Nanobody design against a Rhizobiaceae HTH cro/C1-type protein

The target is an HTH cro/C1-type domain-containing protein from Rhizobiaceae.

Target sequence: MEKDPSAALIVGQSLRDHLHASGLSTEQLATRLGIKQGAKMMNLITGRHYFPPDLIEAAVEALGIEPNHFTRAVLRQFFSEEAVDYMCKALSNGPPDTPDELADR

Starting nanobody, numbered sequentially along the chain: QVQLQESGGGLVQTGGSLRLSCKASGRTFSIDVMAWSRQAPGKQREFVASINWDSGRTYYSGSVKGRFTVSRDNAKETVYLQMNDLKPEDSAVYYCAAFTDDDGDDPDYIIDYWGRGTQVTVSS

All structures and binding changes here come from computational modelling, not from measurement.

Step 1 applies Y109K+D112P to CDR3, and the variant is predicted to lose affinity for the target. In the starting design, binder Y109 rests against target N43 and R48, while binder D112 forms a salt bridge with the same arginine. The variant has no reliable modelled pose. Lysine puts a positive charge near R48 and proline removes a negative one, so either could be responsible. The starting design remains the current lead.

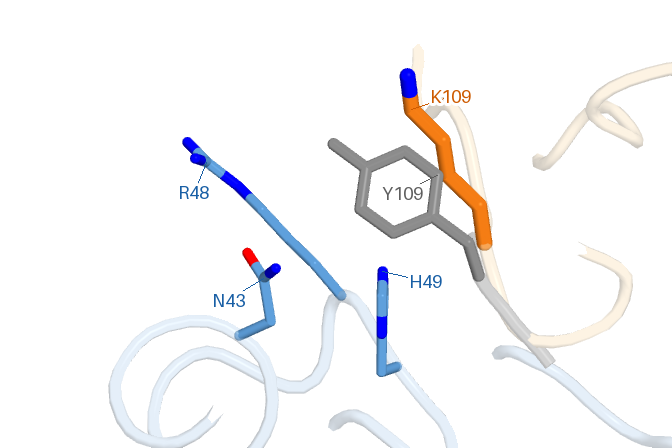
Y109K near target N43, R48 and H49, with the old side chain in gray, the new one in orange and target residues in blue. In every panel, a dashed line is a polar contact in that particular model; the discussion ignores those that don't recur across predictions.

Step 2 is P107G+D108G+Y109L, and its predicted effect on binding is a reduction. In the current lead, the backbone of binder P107 hydrogen bonds to target K3. Binder D108 makes a salt bridge with K3, lies against target H49 and Y50, and pairs its backbone with that of Y50. The variant cannot be placed with confidence. Adjacent glycines probably loosen the loop, but the losses of the charge and of the ring at 109 may matter as well.

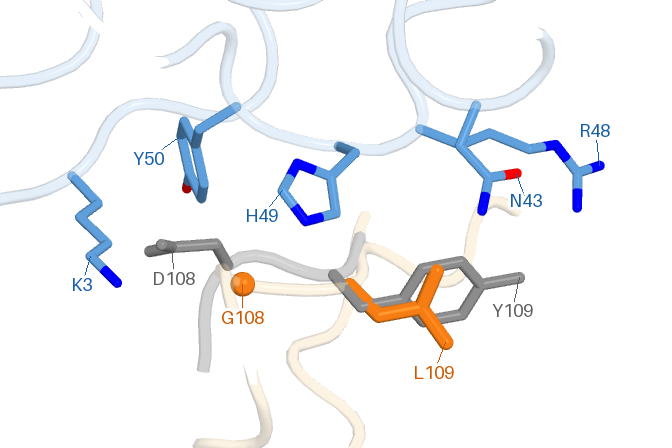
D108G and Y109L with target K3, N43, R48, H49 and Y50.

Step 3, I110V, makes the binder bind worse in the model. This CDR3 isoleucine sits among target P5, R48, H49 and Y50, and its backbone hydrogen bonds to the backbone of R48. Valine is only one carbon smaller, yet no dependable pose emerges. The site seems to need the full reach of isoleucine, which links the target's first helix to its R48 to Y50 loop.

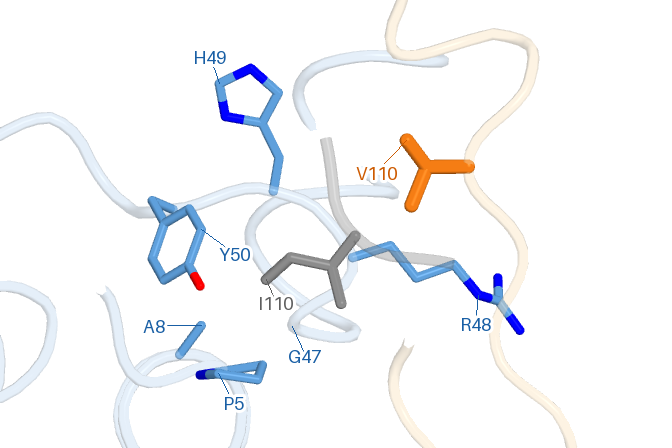
I110V, laid onto the earlier design's pose, with target P5, R48, H49 and Y50.

In step 4, Y109W is predicted to weaken binding. Tryptophan keeps an aromatic ring for the spot beside target N43 and R48, but the variant's position on the target becomes uncertain. Since this is the only mutation, aromatic character alone is evidently insufficient. The size and shape of tyrosine, or its hydroxyl, may be what fits.

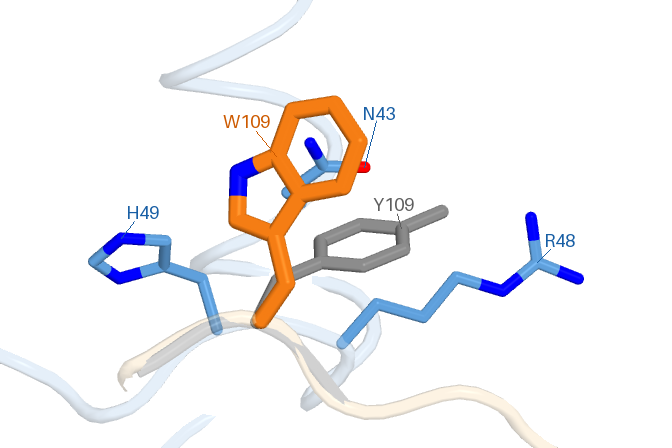
Y109W beside target N43, R48 and H49.

Step 5 tests D108E, and this variant is expected to have lower affinity than the current lead. Glutamate retains the charge that pairs with target K3, but the model settles on no clear binding mode. A likely reading is that the short aspartate can reach K3 while staying snug against target H49 and Y50, and that an extra methylene upsets this geometry.

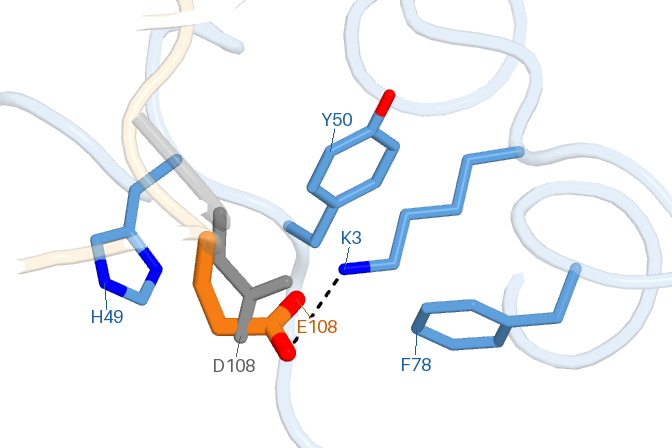
D108E among target K3, H49 and Y50.

For step 6, F99W+I110A, the computed effect is a reduction in binding. Both of these CDR3 residues touch target P5 in the current lead, and the variant lacks a trustworthy pose. Alanine removes even more of the side chain at 110 than valine does, which could be explanation enough. The tryptophan at 99 cannot be judged separately.

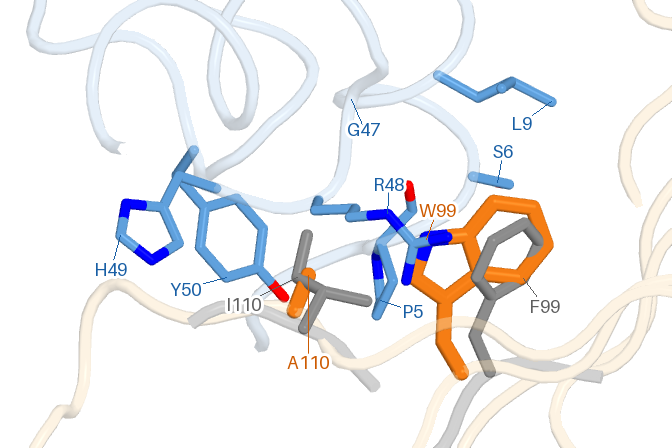
I110A and F99W around target P5, S6, L9 and R48 to Y50.

Step 7, S50Q+D108N, leaves the binder with poorer predicted binding. Binder S50, in CDR2, hydrogen bonds to target S6, and glutamine is considerably longer. Asparagine at 108 keeps the shape of aspartate but cannot form its salt bridge with target K3. The modelled complex is too uncertain to show which matters more, and the starting design is still the current lead.

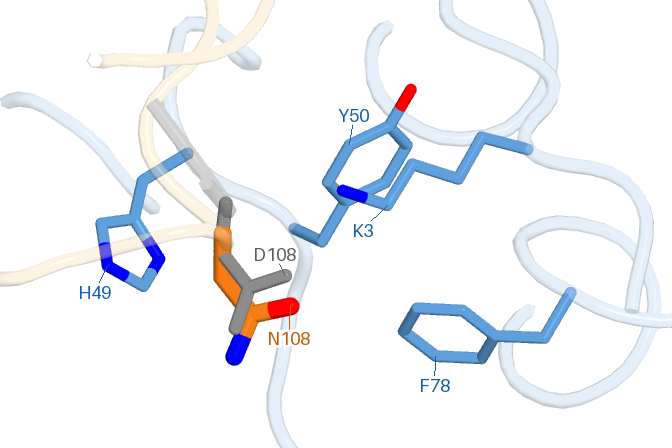
D108N near target K3, H49 and Y50.

In step 8, Y59K+F99L+D112Y is predicted to strengthen binding and becomes the current lead. In CDR2, binder Y59 lies against target I10, whereas K59 forms a salt bridge with target D4, although it also comes near the like-charged target R76. Binder L99 keeps the contact with target P5 and adds S6. Binder Y112 gives up the salt bridge to target R48 but lays its ring against L9, G47 and R48 and hydrogen bonds to the G47 backbone. Elsewhere, binder D101 gains a hydrogen bond to target Y50. The new charge pair and the broader packing are both plausible contributors, but no single mutation can take the credit.

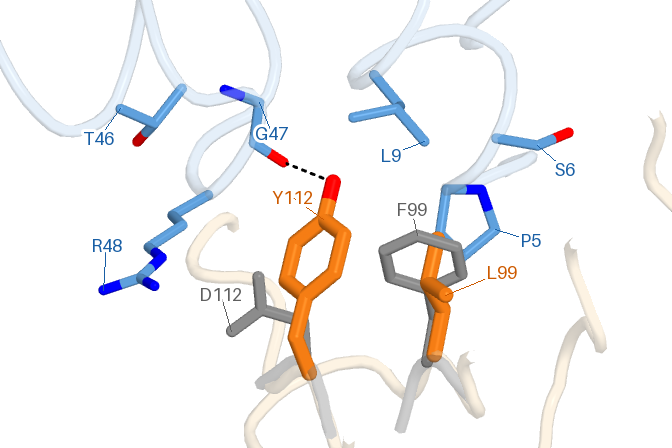
D112Y and F99L with target P5, S6, L9, G47 and R48.

Step 9 introduces S50N, and the variant is predicted to lose a great deal of affinity. Binder S50 hydrogen bonds to target S6, and asparagine could in principle do the same, but the variant finds no convincing pose. The contacts do not explain a loss this large. It shows only that the model disfavors asparagine here in this particular sequence.

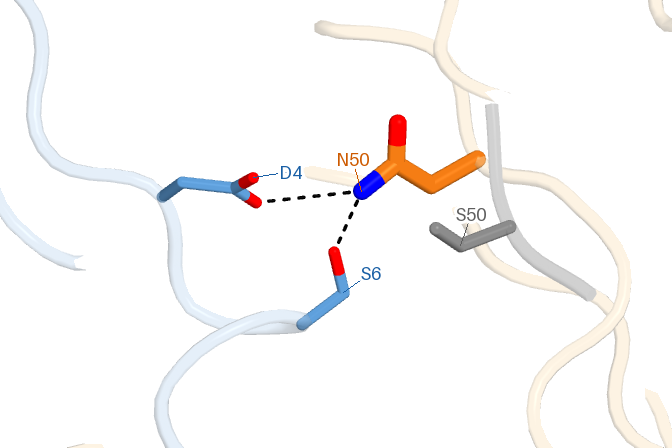
S50N next to target D4 and S6.

Step 10 is D106H, whose modelled effect on binding is a reduction. Binder D106, in CDR3, hydrogen bonds to target H49, while the histidine makes no lasting contact. Its neighbors shift too: binder D108 loses its packing against target Y50, and binder Y109 moves from target N43 and R48 to H49. A regained hydrogen bond from the binder P107 backbone to target K3 does not compensate. The aspartate appears to help hold this whole stretch in register.

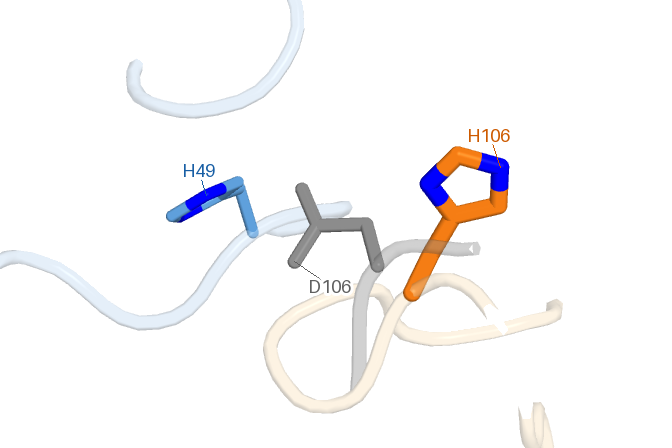
D106H beside target H49.

Step 11, N52R, makes the binder bind better in the model and is carried forward. In the current lead, N52 in CDR2 has no consistent contact with the target. Arginine reaches target E2, lies along it, forms a salt bridge with it and hydrogen bonds to the backbone of target K3. A long, positive side chain suits this acidic N-terminal segment, apparently enough to outweigh binder D54 now sitting near the like-charged E2.

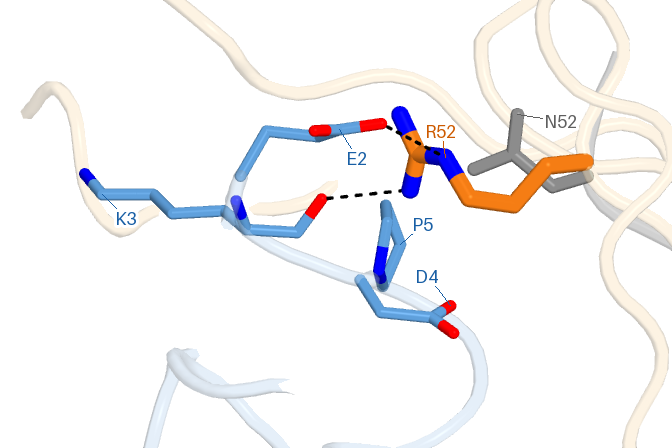
N52R with target E2, K3, D4 and P5.

In step 12, D101S is predicted to strengthen binding, and the variant becomes the current lead. Binder D101, in CDR3, touches and hydrogen bonds to target Y50, whereas serine makes no persistent contact. The contacts therefore do not account for the gain. Possibly it helps to remove a charge from a very acidic loop, or the aspartate costs more to desolvate than its hydrogen bond returns.

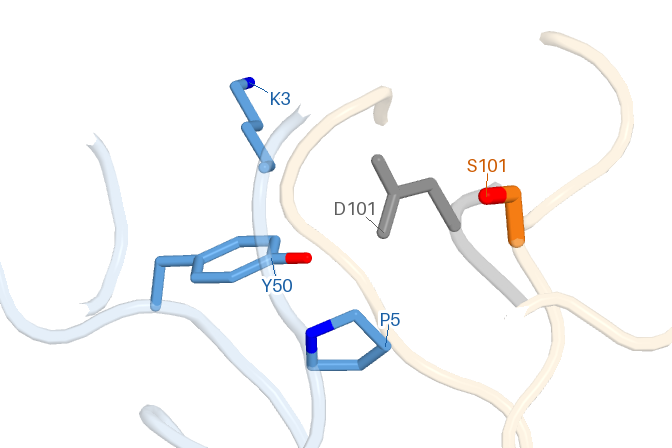
D101S near target K3, P5 and Y50.

Step 13 combines S50N+Y109K, and the variant is expected to have much lower affinity. Binder N50 keeps the hydrogen bond to target S6 and also packs against it. Binder K109 only grazes target N43, R48 and H49, where tyrosine sits firmly on R48. Added packing of binder R52 on target E2 and binder I110 on target H49 does not offset the loss. Swapping a ring for a positive charge beside an arginine is a reasonable suspect, but S50N fares badly alone in step 9, so the blame cannot be assigned.

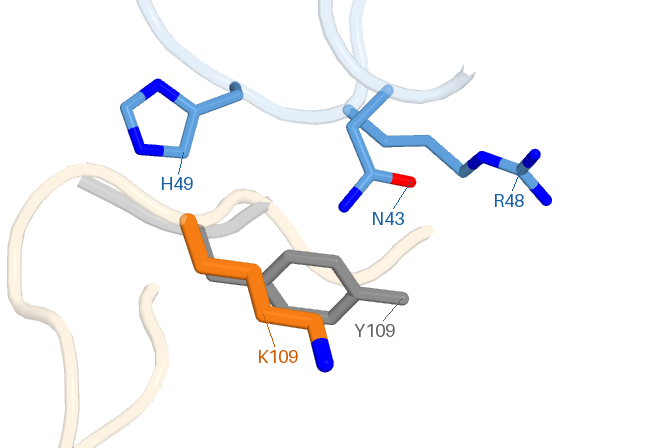
Y109K with target N43, R48 and H49.

For step 14, D32P+D106G+Y109D, the predicted effect is a large reduction in binding. Binder D32, in CDR1, only brushes target P5, but the other mutations remove the side chains that hydrogen bond to target H49 and cover target R48. No credible pose remains. An aspartate that might pair with R48 does not rescue the combination, and the proline could also distort CDR1.

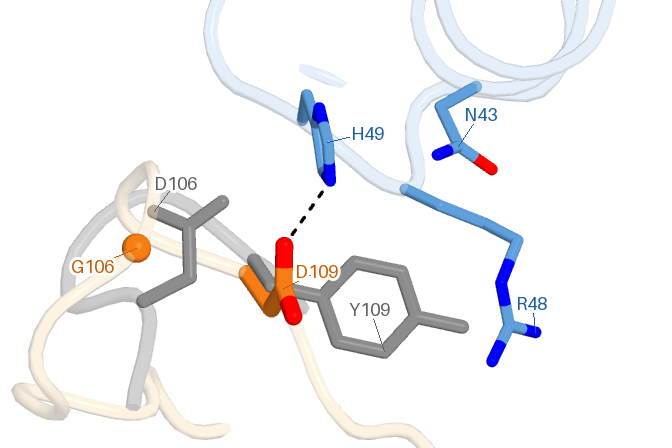
Y109D and D106G near target N43, R48 and H49.

Step 15, Y109H, makes the binder bind less well in the model. Histidine still rests on target R48, and binder I110 gains packing against target H49, so the contacts offer no clear cause. The smaller, more polar ring may cover the arginine less effectively. Together with the tryptophan result, this suggests a specific preference for tyrosine.

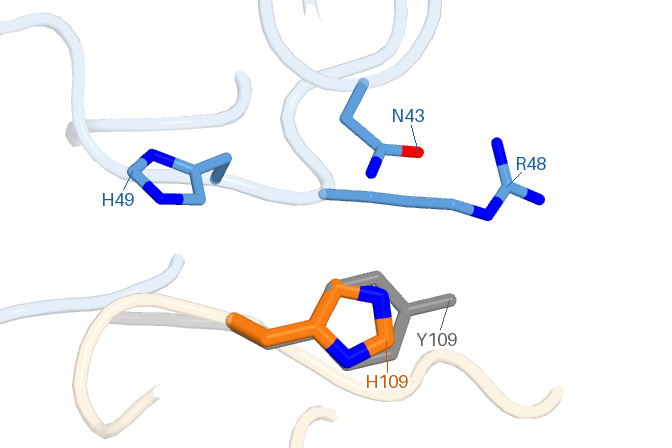
Y109H against target R48, with N43 and H49 nearby.

In step 16, S50N+L99F is predicted to strengthen binding and becomes the current lead. Binder N50 now hydrogen bonds to target D4 as well as S6. The restored F99 reaches target L9 in addition to P5 and S6. In the framework, binder Q44 gains hydrogen bonds to target Q13 and D17, while the hydrogen bonds from binder F47 to Q13 and from binder Y112 to G47 disappear. Binder D54 is also no longer close to target E2. These scattered changes suggest a small shift in docking. Since S50N appears in much weaker predicted binders in steps 9 and 13, its value seems to depend on its surroundings, perhaps on F99, but neither mutation is tested alone in this background.

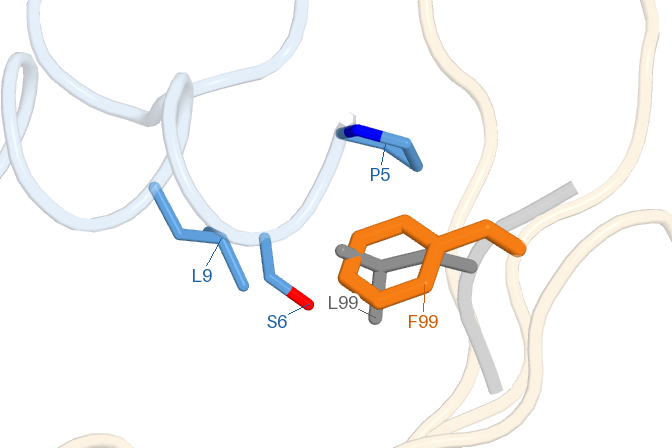
L99F with target P5, S6 and L9.

The step 16 design is the best overall, with a confidently modelled interface and far better predicted binding than the start. It carries S50N+N52R+Y59K+D101S+D112Y, with position 99 back at phenylalanine.

Final sequence: QVQLQESGGGLVQTGGSLRLSCKASGRTFSIDVMAWSRQAPGKQREFVANIRWDSGRTKYSGSVKGRFTVSRDNAKETVYLQMNDLKPEDSAVYYCAAFTSDDGDDPDYIIYYWGRGTQVTVSS

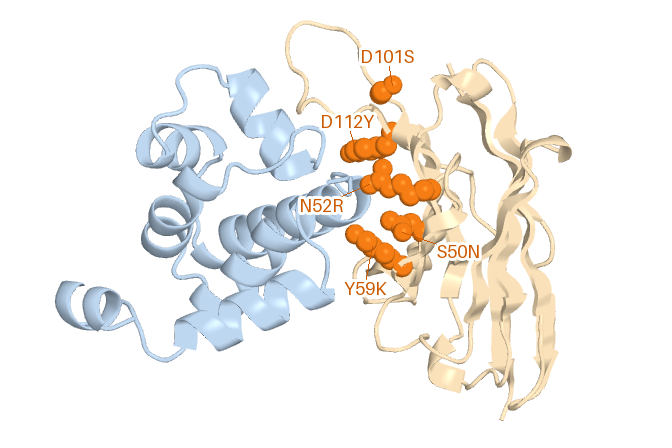
The final complex, with the target in pale blue, the binder in pale orange and side chains that differ from the start as orange spheres.

Against this target, the predictions favor a closely fitted CDR3 along the target's R48 to Y50 loop. Binder D106 hydrogen bonds to H49, D108 pairs with K3, Y109 covers N43 and R48, and I110 fills the space beside P5. Backbone hydrogen bonds from binder 108 and 110 fasten the stretch in place. Even conservative mutations here, such as D108E, I110V, Y109W and Y109H, lower predicted binding.

The target's acidic N-terminus favors positive side chains from CDR2, with binder R52 and R57 pairing with target E2 and binder K59 with target D4. The helical surface of target P5, S6, L9 and I10 is met by hydrophobic and aromatic side chains, namely binder V33, F47, F99, Y112 and W114. Binder position 50 takes a small hydrogen-bonding residue facing target S6, with asparagine favored only in the sequence that also has F99, and position 101 does better as serine than as aspartate. The predictions argue against shrinking I110, replacing Y109, altering the aspartates at 106 and 108, or assuming that a mutation behaves the same way in every background.